User: The target is a DUF1858 domain-containing protein from Katanobacteria: MKKKPFVKITKDVNLADLVFKYPDVAEVLLDYGLHCVSCIASGFDTLGIGAKMHGMSDSEIDEMMGRVNEFIEYGE

The starting antibody Fv, with heavy (HC) and light (LC) chains each numbered sequentially, is: VH: EVQLVESGGDLVKPGGSLKLSCAASGFTSDYDLMSWVRQTPDKRLEWVATITSNSSSTYYPDTVKGRFTISRDNAKNTLYLQMSSLKSEDTAMYYCTRLGDSGDVPIMGMEYWGQGTSVTVSS VL: NIMMTQSPSSLAVSAGEKVTMNCKSSQSLLNERKGKYVLAWYQQKPGQSPKLLIYWASNRYSGVPDRFTGSGSGTDFTLTISSVQTEDLAVYYCHQLYSFPPQTFGGGTKLEIK

Predicted structure:
């Protein structure tokens, strides 16, 4: 696995922009029950808001953000 | 102990401006959502604005979009509502609210409400 | 926009009676991840702010007496008070947090005690 320089993704990232830039992140989100189209259709435009409004706890969101950043940093 | 205390309500003329404040205490969360909800004289509740914990997103209904601005100062634990171009239909009791997250259990509801501050828009 | 319709708009009962009030949404409030409906109920006593009673359609908030029961599925939701007490004099509101903008409240049901 190869480390890439990047700015860490925060919970405040626009969800559509995230999955456009990193399409395979959608599979990480699916592991948490987040369907990108469903979150956007419900009016939640950031990953953090979408996760919260889908009933994720703060600790689950923190874990998911860790996995998203790990995937982006090391996955290719 | 969680407390929300609103202030800044007043009598204003149509077209005027007013800034409401909400002093918040007793909570720290990276994922909290704070909102303003108003209660009109007929007792109906209307959501007015929501802001994320770091102000990354703000949300408004069409009825106030472009006229009202929600903001927060986390260093002061204070939520604000800047209102401009006020109309008679903006007359209401304005409540500061916070979405619940008790004990890392997601509560999908307004767990905390302030006492309200009264805004009257009248000639 | 999701419309929330409450019925009846008001009712009066004697203490000890069972009360049922209804809330209907214009679309499903089902959160697929949790398998539950994103609907809350609030109680507002005279001169007070609203208080959370029920979340996730059927979960009682901490400190809420057992006589309060939330139920329902799909688009039809019910708040039941099994034996009304005099302190239950209030307006009751349902609220959807399934989607926004906007978040929406029902018009309220006013409960009076004879």
């Amino acid at each position: 696995m190869k480390k890439k320089p990047f700015v860490k993704i925060t919970k405040d990232v626009n969800l559509a922009d995230l999955v456009f830039k990193y399409p395979d992140v959608a599979e990480v989100l699916l592991d948490y029950g987040l369907h990108c189209v469903s979150c956007i259709a419900s009016g939640f435009d950031t990953l953090g808001i979408g996760a919260k409004m889908h009933g994720m706890s703060d600790s689950e969101i923190d874990e998911m953000m860790g996995r998203v950043n790990e995937f982006i940093e090391y996955g290719e | 102990e969680v407390q929300l205390v609103e202030s800044g309500g007043d009598l204003v003329k149509p077209g005027g401006s007013l800034k409401l404040s909400c002093a918040a205490s007793g909570f720290t969360s990276d994922y909290d959502l704070m909102s303003w909800v108003r209660q009109t004289p007929d007792k109906r509740l209307e959501w007015v604005a929501t802001i994320t914990s770091n102000s990354s997103s703000t949300y408004y209904p069409d009825t106030v979009k472009g006229r009202f601005t929600i903001s927060r100062d986390n260093a002061k634990n204070t939520l604000y509502l800047q209102m401009s171009s006020l109309k008679s239909e903006d007359t209401a009791m304005y409540y500061c609210t916070r979405l619940g997250d008790s004990g890392d259990v997601p509560i999908m509801g307004m767990e905390y409400w302030g006492q309200g501050t009264s805004v009257t828009v009248s000639s | 926009n999701i419309m929330m319709t409450q019925s009846p708009s008001s009712l009066a009962v004697s203490a000890g009676e069972k009360v049922t009030m209804n809330c209907k949404s214009s679309q499903s409030l089902l959160n697929e991840r949790k398998g539950k409906y994103v609907l809350a109920w609030y109680q507002q006593k005279p001169g007070q702010s609203p208080k959370l009673l029920i979340y996730w359609a059927s979960n009682r908030y901490s400190g809420v007496p057992d006589r309060f029961t939330g139920s329902g599925s799909g688009t039809d939701f019910t708040l039941t008070i099994s034996s009304v007490q005099t302190e239950d004099l209030a307006v009751y509101y349902c609220h959807q947090l399934y989607s926004f903008p906007p978040q929406t409240f029902g018009g309220g049901t006013k409960l009076e005690i004879k």

Model: Every structure and outcome here is a computed prediction, with no laboratory measurement behind it.

User: What does HC S56R with LC L97Y/S99G do in the first trial?

Model: HC S56 hydrogen-bonds to target D12, LC L97 rests against target M53, and LC S99 grazes target S42 and F44. The variant scores below the starting design, which stays the reference. It has no reliable modelled placement, so the loss cannot be traced to one edit.

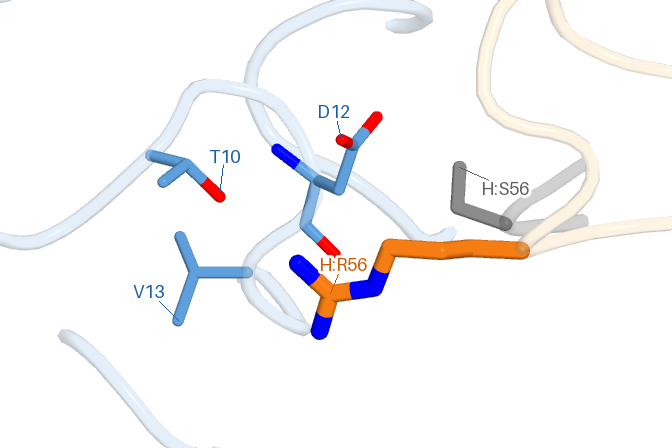
HC S56R, overlaid on the reference pose near target T10, D12 and V13, with the old side chain gray, the new one orange and target residues blue. The close-ups each come from a single predicted structure, whose polar contacts are dashed; the text goes by what most predictions agree on, which may be fewer bonds.

User: What about HC S57I?

Model: The serine lightly brushes target D45 and T46. With isoleucine, the modelled interface deteriorates. The antibody's position becomes uncertain, but a branched hydrophobic side chain may suit this polar loop poorly.

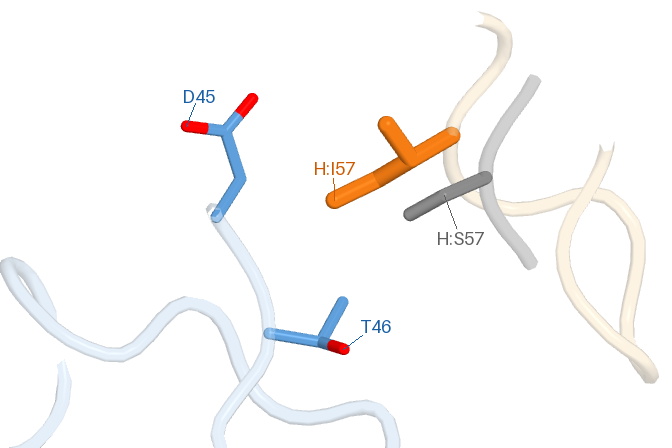
HC S57I beside target D45 and T46.

User: How does HC L99D fare?

Model: This CDR-H3 leucine lies against K52 on a target helix. The edit brings a predicted gain and becomes the reference. The aspartate forms a salt bridge with target K52, replacing the one from HC D101, and HC L33 now also touches that lysine. Position 99 is probably a better place from which to pair with its charge.

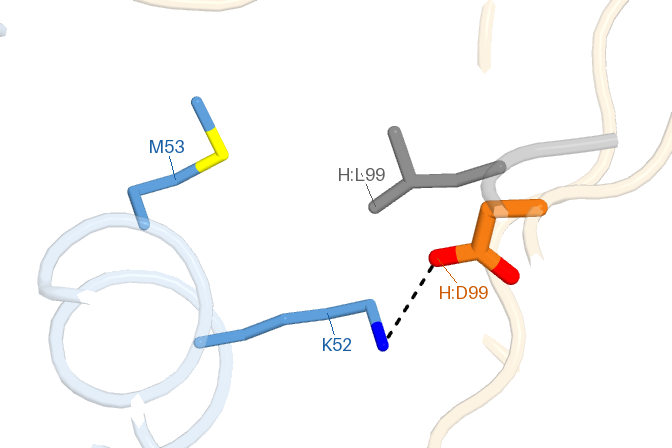
HC L99D beside target K52 and M53.

User: What happens with HC D30S/D99N plus LC R33N?

Model: HC D30 bonds through its backbone to target K11, and HC D99 pairs with target K52. LC R33 forms a salt bridge with target E60, hydrogen-bonds to the target Y32 backbone and lies against target H54 and M56. The predicted loss is large, and no dependable pose emerges. Removing both salt bridges is a plausible cause, though the edits are not separated.

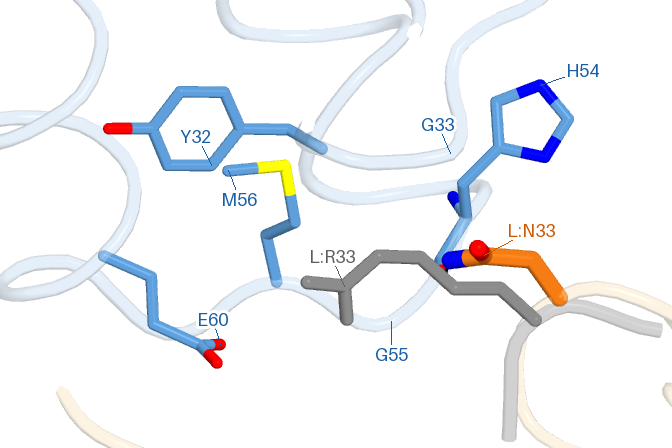
LC R33N among target Y32, H54, M56 and E60.

User: And HC P106N?

Model: The proline sits against target G55, M56 and S57. Asparagine outperforms it in silico and joins HC L99D in the reference. It keeps contact with target G55 and M56 while hydrogen-bonding to the backbone of target K52 and M56. Nearby, HC D104 gains bonds to target S57 and the S59 backbone. The amide probably helps by satisfying exposed backbone groups, which a proline ring cannot do.

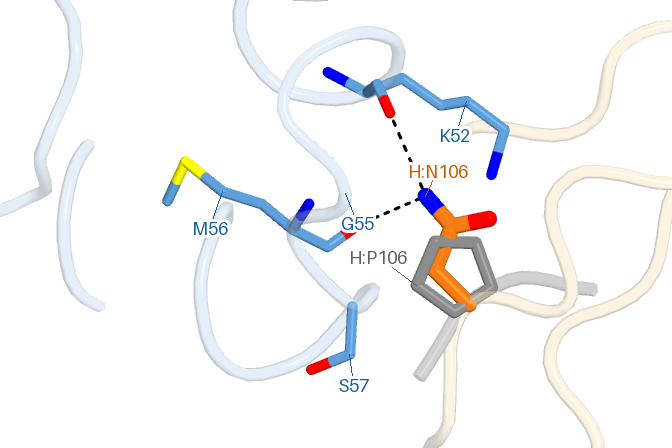
HC P106N with target K52, G55, M56 and S57.

User: How about HC Y31D with LC R33Y/F100G?

Model: HC Y31 nestles among target K11, D58, I61 and D62, with hydrogen bonds to target D62 and K52. LC R33 pairs with target E60, and LC F100 covers target F44 and M53. This combination scores below the reference.

The pose shifts. HC D31 pairs with target K11 but sits near the like-charged target D58. LC Y33 touches target E60 without a salt bridge, and LC G100 makes a backbone bond to target M53. Lost aromatic packing and lost charge pairing may both contribute.

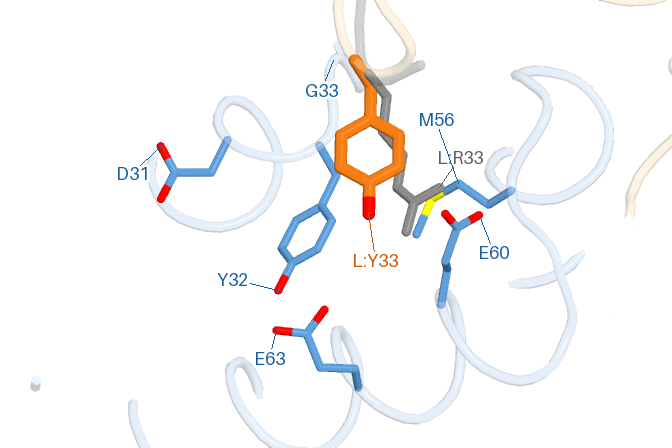
LC R33Y near target Y32, M56 and E60, with the old binder overlaid on the new pose.

User: What does LC R33Y do alone?

Model: The arginine holds target E60 and the Y32 backbone while touching target H54 and M56. Replacing it makes the modelled interface deteriorate sharply. Tyrosine rests against target Y32, G33 and M56 but makes neither polar link, and HC Y31 loses its packing against target D58 and I61. The ring apparently cannot replace arginine's charge and hydrogen bonding. The contacts do not explain why the preceding combination suffers less.

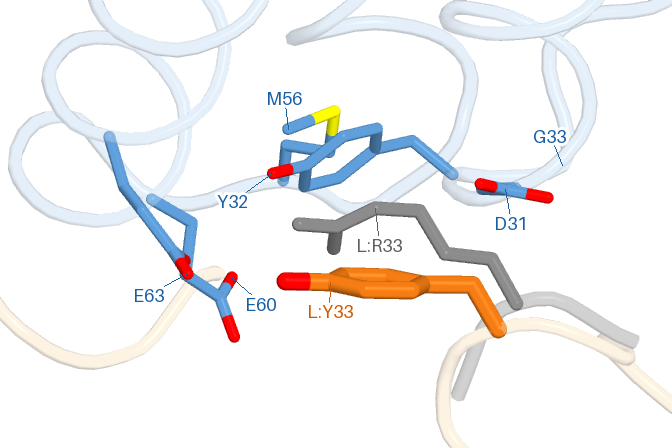
LC R33Y near target Y32, G33, M56 and E60, with the old binder superimposed on the new pose.

User: What comes of HC D99Y with LC S99V/F100T?

Model: HC D99 pairs with target K52, LC S99 has no consistent contact, and LC F100 lies against target F44 and M53. The variant scores far below the reference. HC Y99 touches target M53 and gives up the salt bridge, LC V99 grazes target S42, and LC T100 keeps target M53 but loses F44. Either the missing charge or the reduced hydrophobic cover could be responsible.

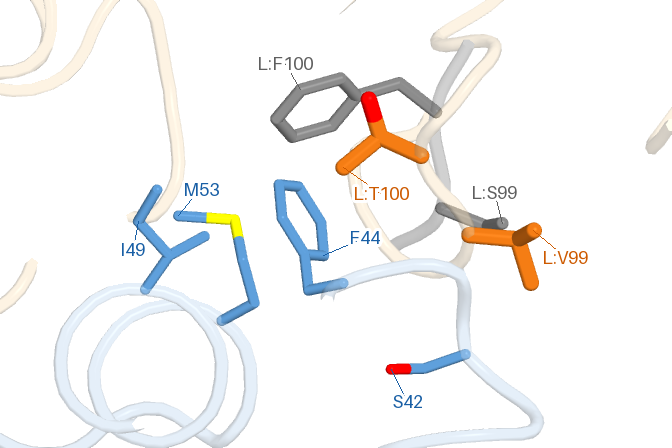
LC S99V/F100T with target S42, F44, I49 and M53.

User: And HC S56G?

Model: This CDR-H2 serine touches target D12 and hydrogen-bonds to it. Glycine gives a predicted loss. It makes no lasting contact, and the bond from HC N54 to target D12 also disappears, suggesting that the serine helps hold this loop against the aspartate.

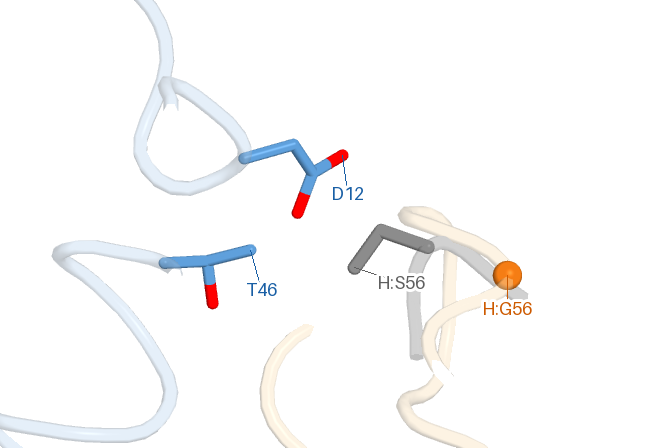
HC S56G beside target D12 and T46.

User: How does LC R33F compare with the reference?

Model: The arginine's polar partners are again target E60 and the Y32 backbone. Phenylalanine underperforms in silico by a wide margin. It contacts target Y32, M56 and E60 but bonds to none of them. LC K34 picks up a salt bridge to target E60 without rescuing the design, so arginine's particular reach and backbone bond probably matter alongside its charge.

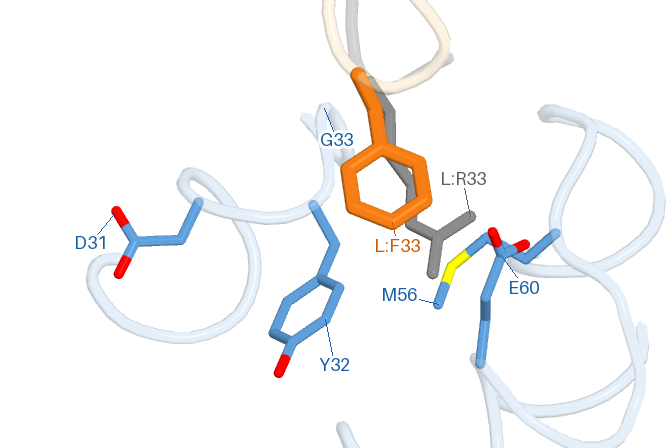
LC R33F near target Y32, M56 and E60, with the old binder overlaid on the new pose.

User: What about HC D32P/D104E with LC L97F?

Model: HC D104 hydrogen-bonds to target S57 and S59, while HC D32 and LC L97 only skim target K52 and M53, respectively. The result is a large predicted loss, with no trustworthy pose to explain it. Proline might distort CDR-H1, or the larger side chains might fit poorly.

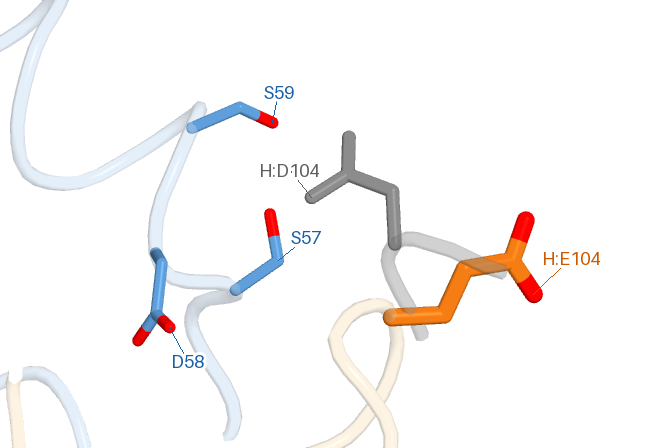
HC D104E beside target S57, D58 and S59.

User: What does LC K34R change?

Model: The lysine makes only glancing contact with target H54 and G55. The variant scores about level with the reference, which keeps its lysine. Arginine brushes the same residues, as might be expected when one long cation replaces another at a peripheral site.

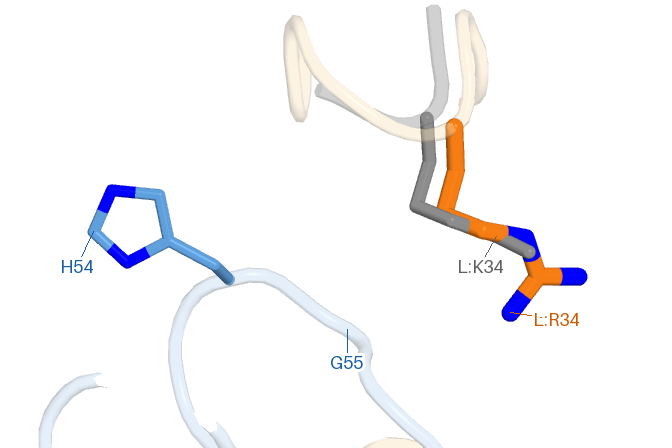
LC K34R beside target H54 and G55.

User: And HC D99Y by itself?

Model: The aspartate forms the salt bridge to target K52. With tyrosine, the modelled interface deteriorates greatly. The ring lies against that lysine without pairing with its charge. HC L33 also loses contact with target K52, and HC S56 loses its bond to target D12. Since leucine also trails aspartate, this site appears to favor a compact acid over neutral packing.

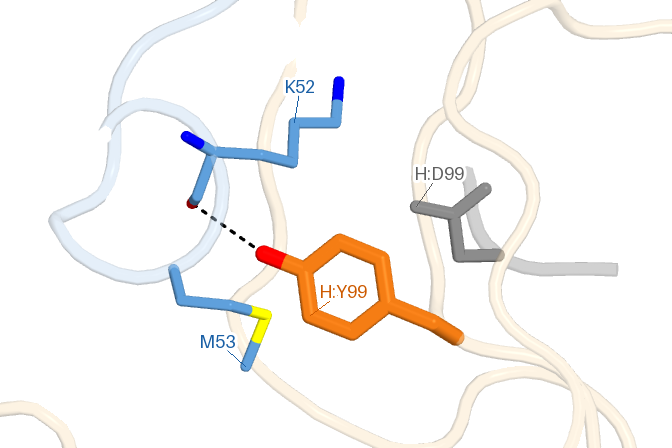
HC D99Y beside target K52 and M53.

User: How does HC D30Q/S53D/G103Y fare?

Model: HC D30 sits near the like-charged target D62, HC S53 hydrogen-bonds to target K11, and HC G103 has no stable contact. The modelled interface improves, and all three edits enter the reference.

HC Y103 lies along the target helix at D58, S59 and D62, making backbone-to-backbone bonds with the first two and a hydrogen bond to the third. HC D53 forms a salt bridge with target K11, although target D12 is close enough to repel it. HC Q30 grazes target D58 and removes the like-charge pairing with target D62, while HC S29 loses its bond to target D58. Added packing and better charge matching are both plausible reasons, but no edit can be credited alone.

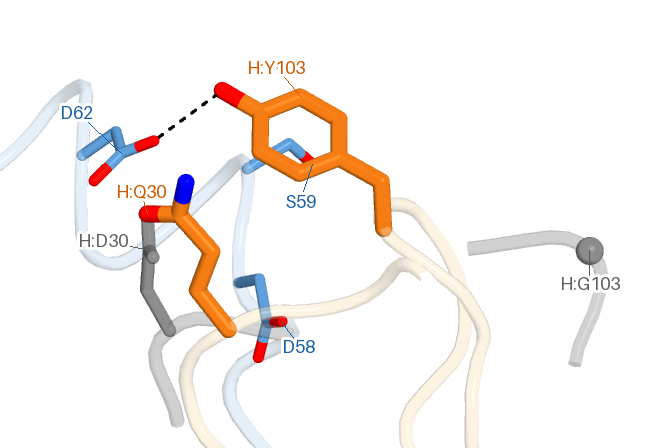
HC D30Q/G103Y near target D58, S59 and D62, with the old binder overlaid on the new pose.

User: What happens with HC N54S?

Model: The asparagine hydrogen-bonds to target D12. The prediction is essentially unchanged, and the edit is not kept. Serine makes a bond to the same residue, so either small donor seems adequate.

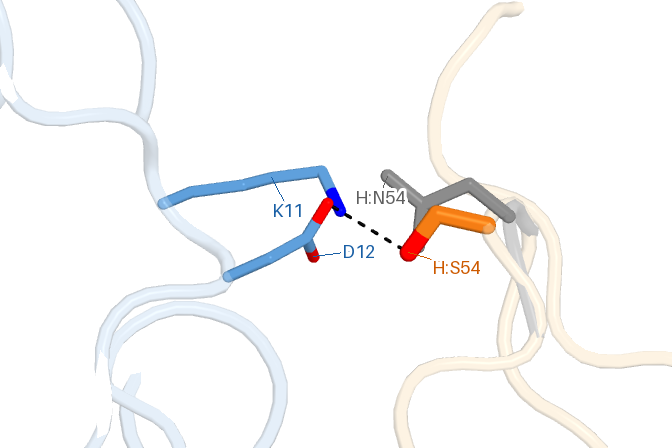
HC N54S beside target K11 and D12.

User: Which design is best overall?

Model: It carries HC D30Q/S53D/L99D/G103Y/P106N with the LC unchanged. It scores far above the start, and its interface is predicted with confidence: VH: EVQLVESGGDLVKPGGSLKLSCAASGFTSQYDLMSWVRQTPDKRLEWVATITDNSSSTYYPDTVKGRFTISRDNAKNTLYLQMSSLKSEDTAMYYCTRDGDSYDVNIMGMEYWGQGTSVTVSS VL: NIMMTQSPSSLAVSAGEKVTMNCKSSQSLLNERKGKYVLAWYQQKPGQSPKLLIYWASNRYSGVPDRFTGSGSGTDFTLTISSVQTEDLAVYYCHQLYSFPPQTFGGGTKLEIK

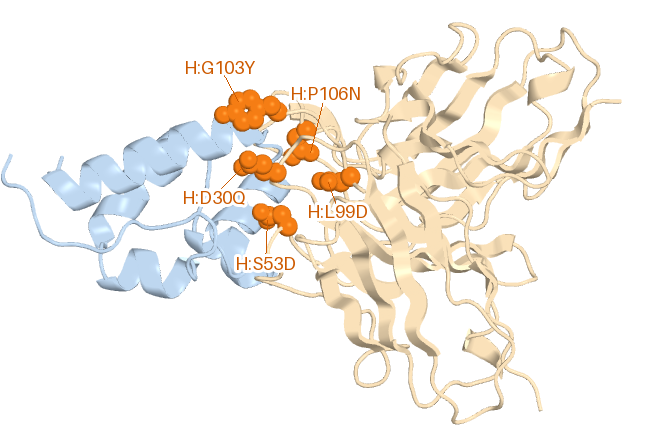
The whole final complex, with the target pale blue, the binder pale orange and side chains that differ from the start as orange spheres.

User: What does this target want from a binder?

Model: The predictions favor well-placed opposite charges, most clearly aspartate at HC 99 for target K52 and arginine at LC 33 for target E60 and the Y32 backbone. They also favor small hydrogen-bonding side chains: asparagine at HC 106 for the target backbone at K52 and M56, and serine at HC 56 with asparagine or serine at HC 54 for target D12.

Support for other positions comes only from combined edits. These point to tyrosines at HC 31 and 103 along the target helix from D58 to D62, aspartate at HC 53 for target K11, a neutral residue at HC 30, and phenylalanine at LC 100 over target F44 and M53.

The predictions disfavor trading the charge at HC 99 or LC 33 for an aromatic ring, removing the HC 56 side chain, or placing isoleucine at HC 57 beside target D45 and T46.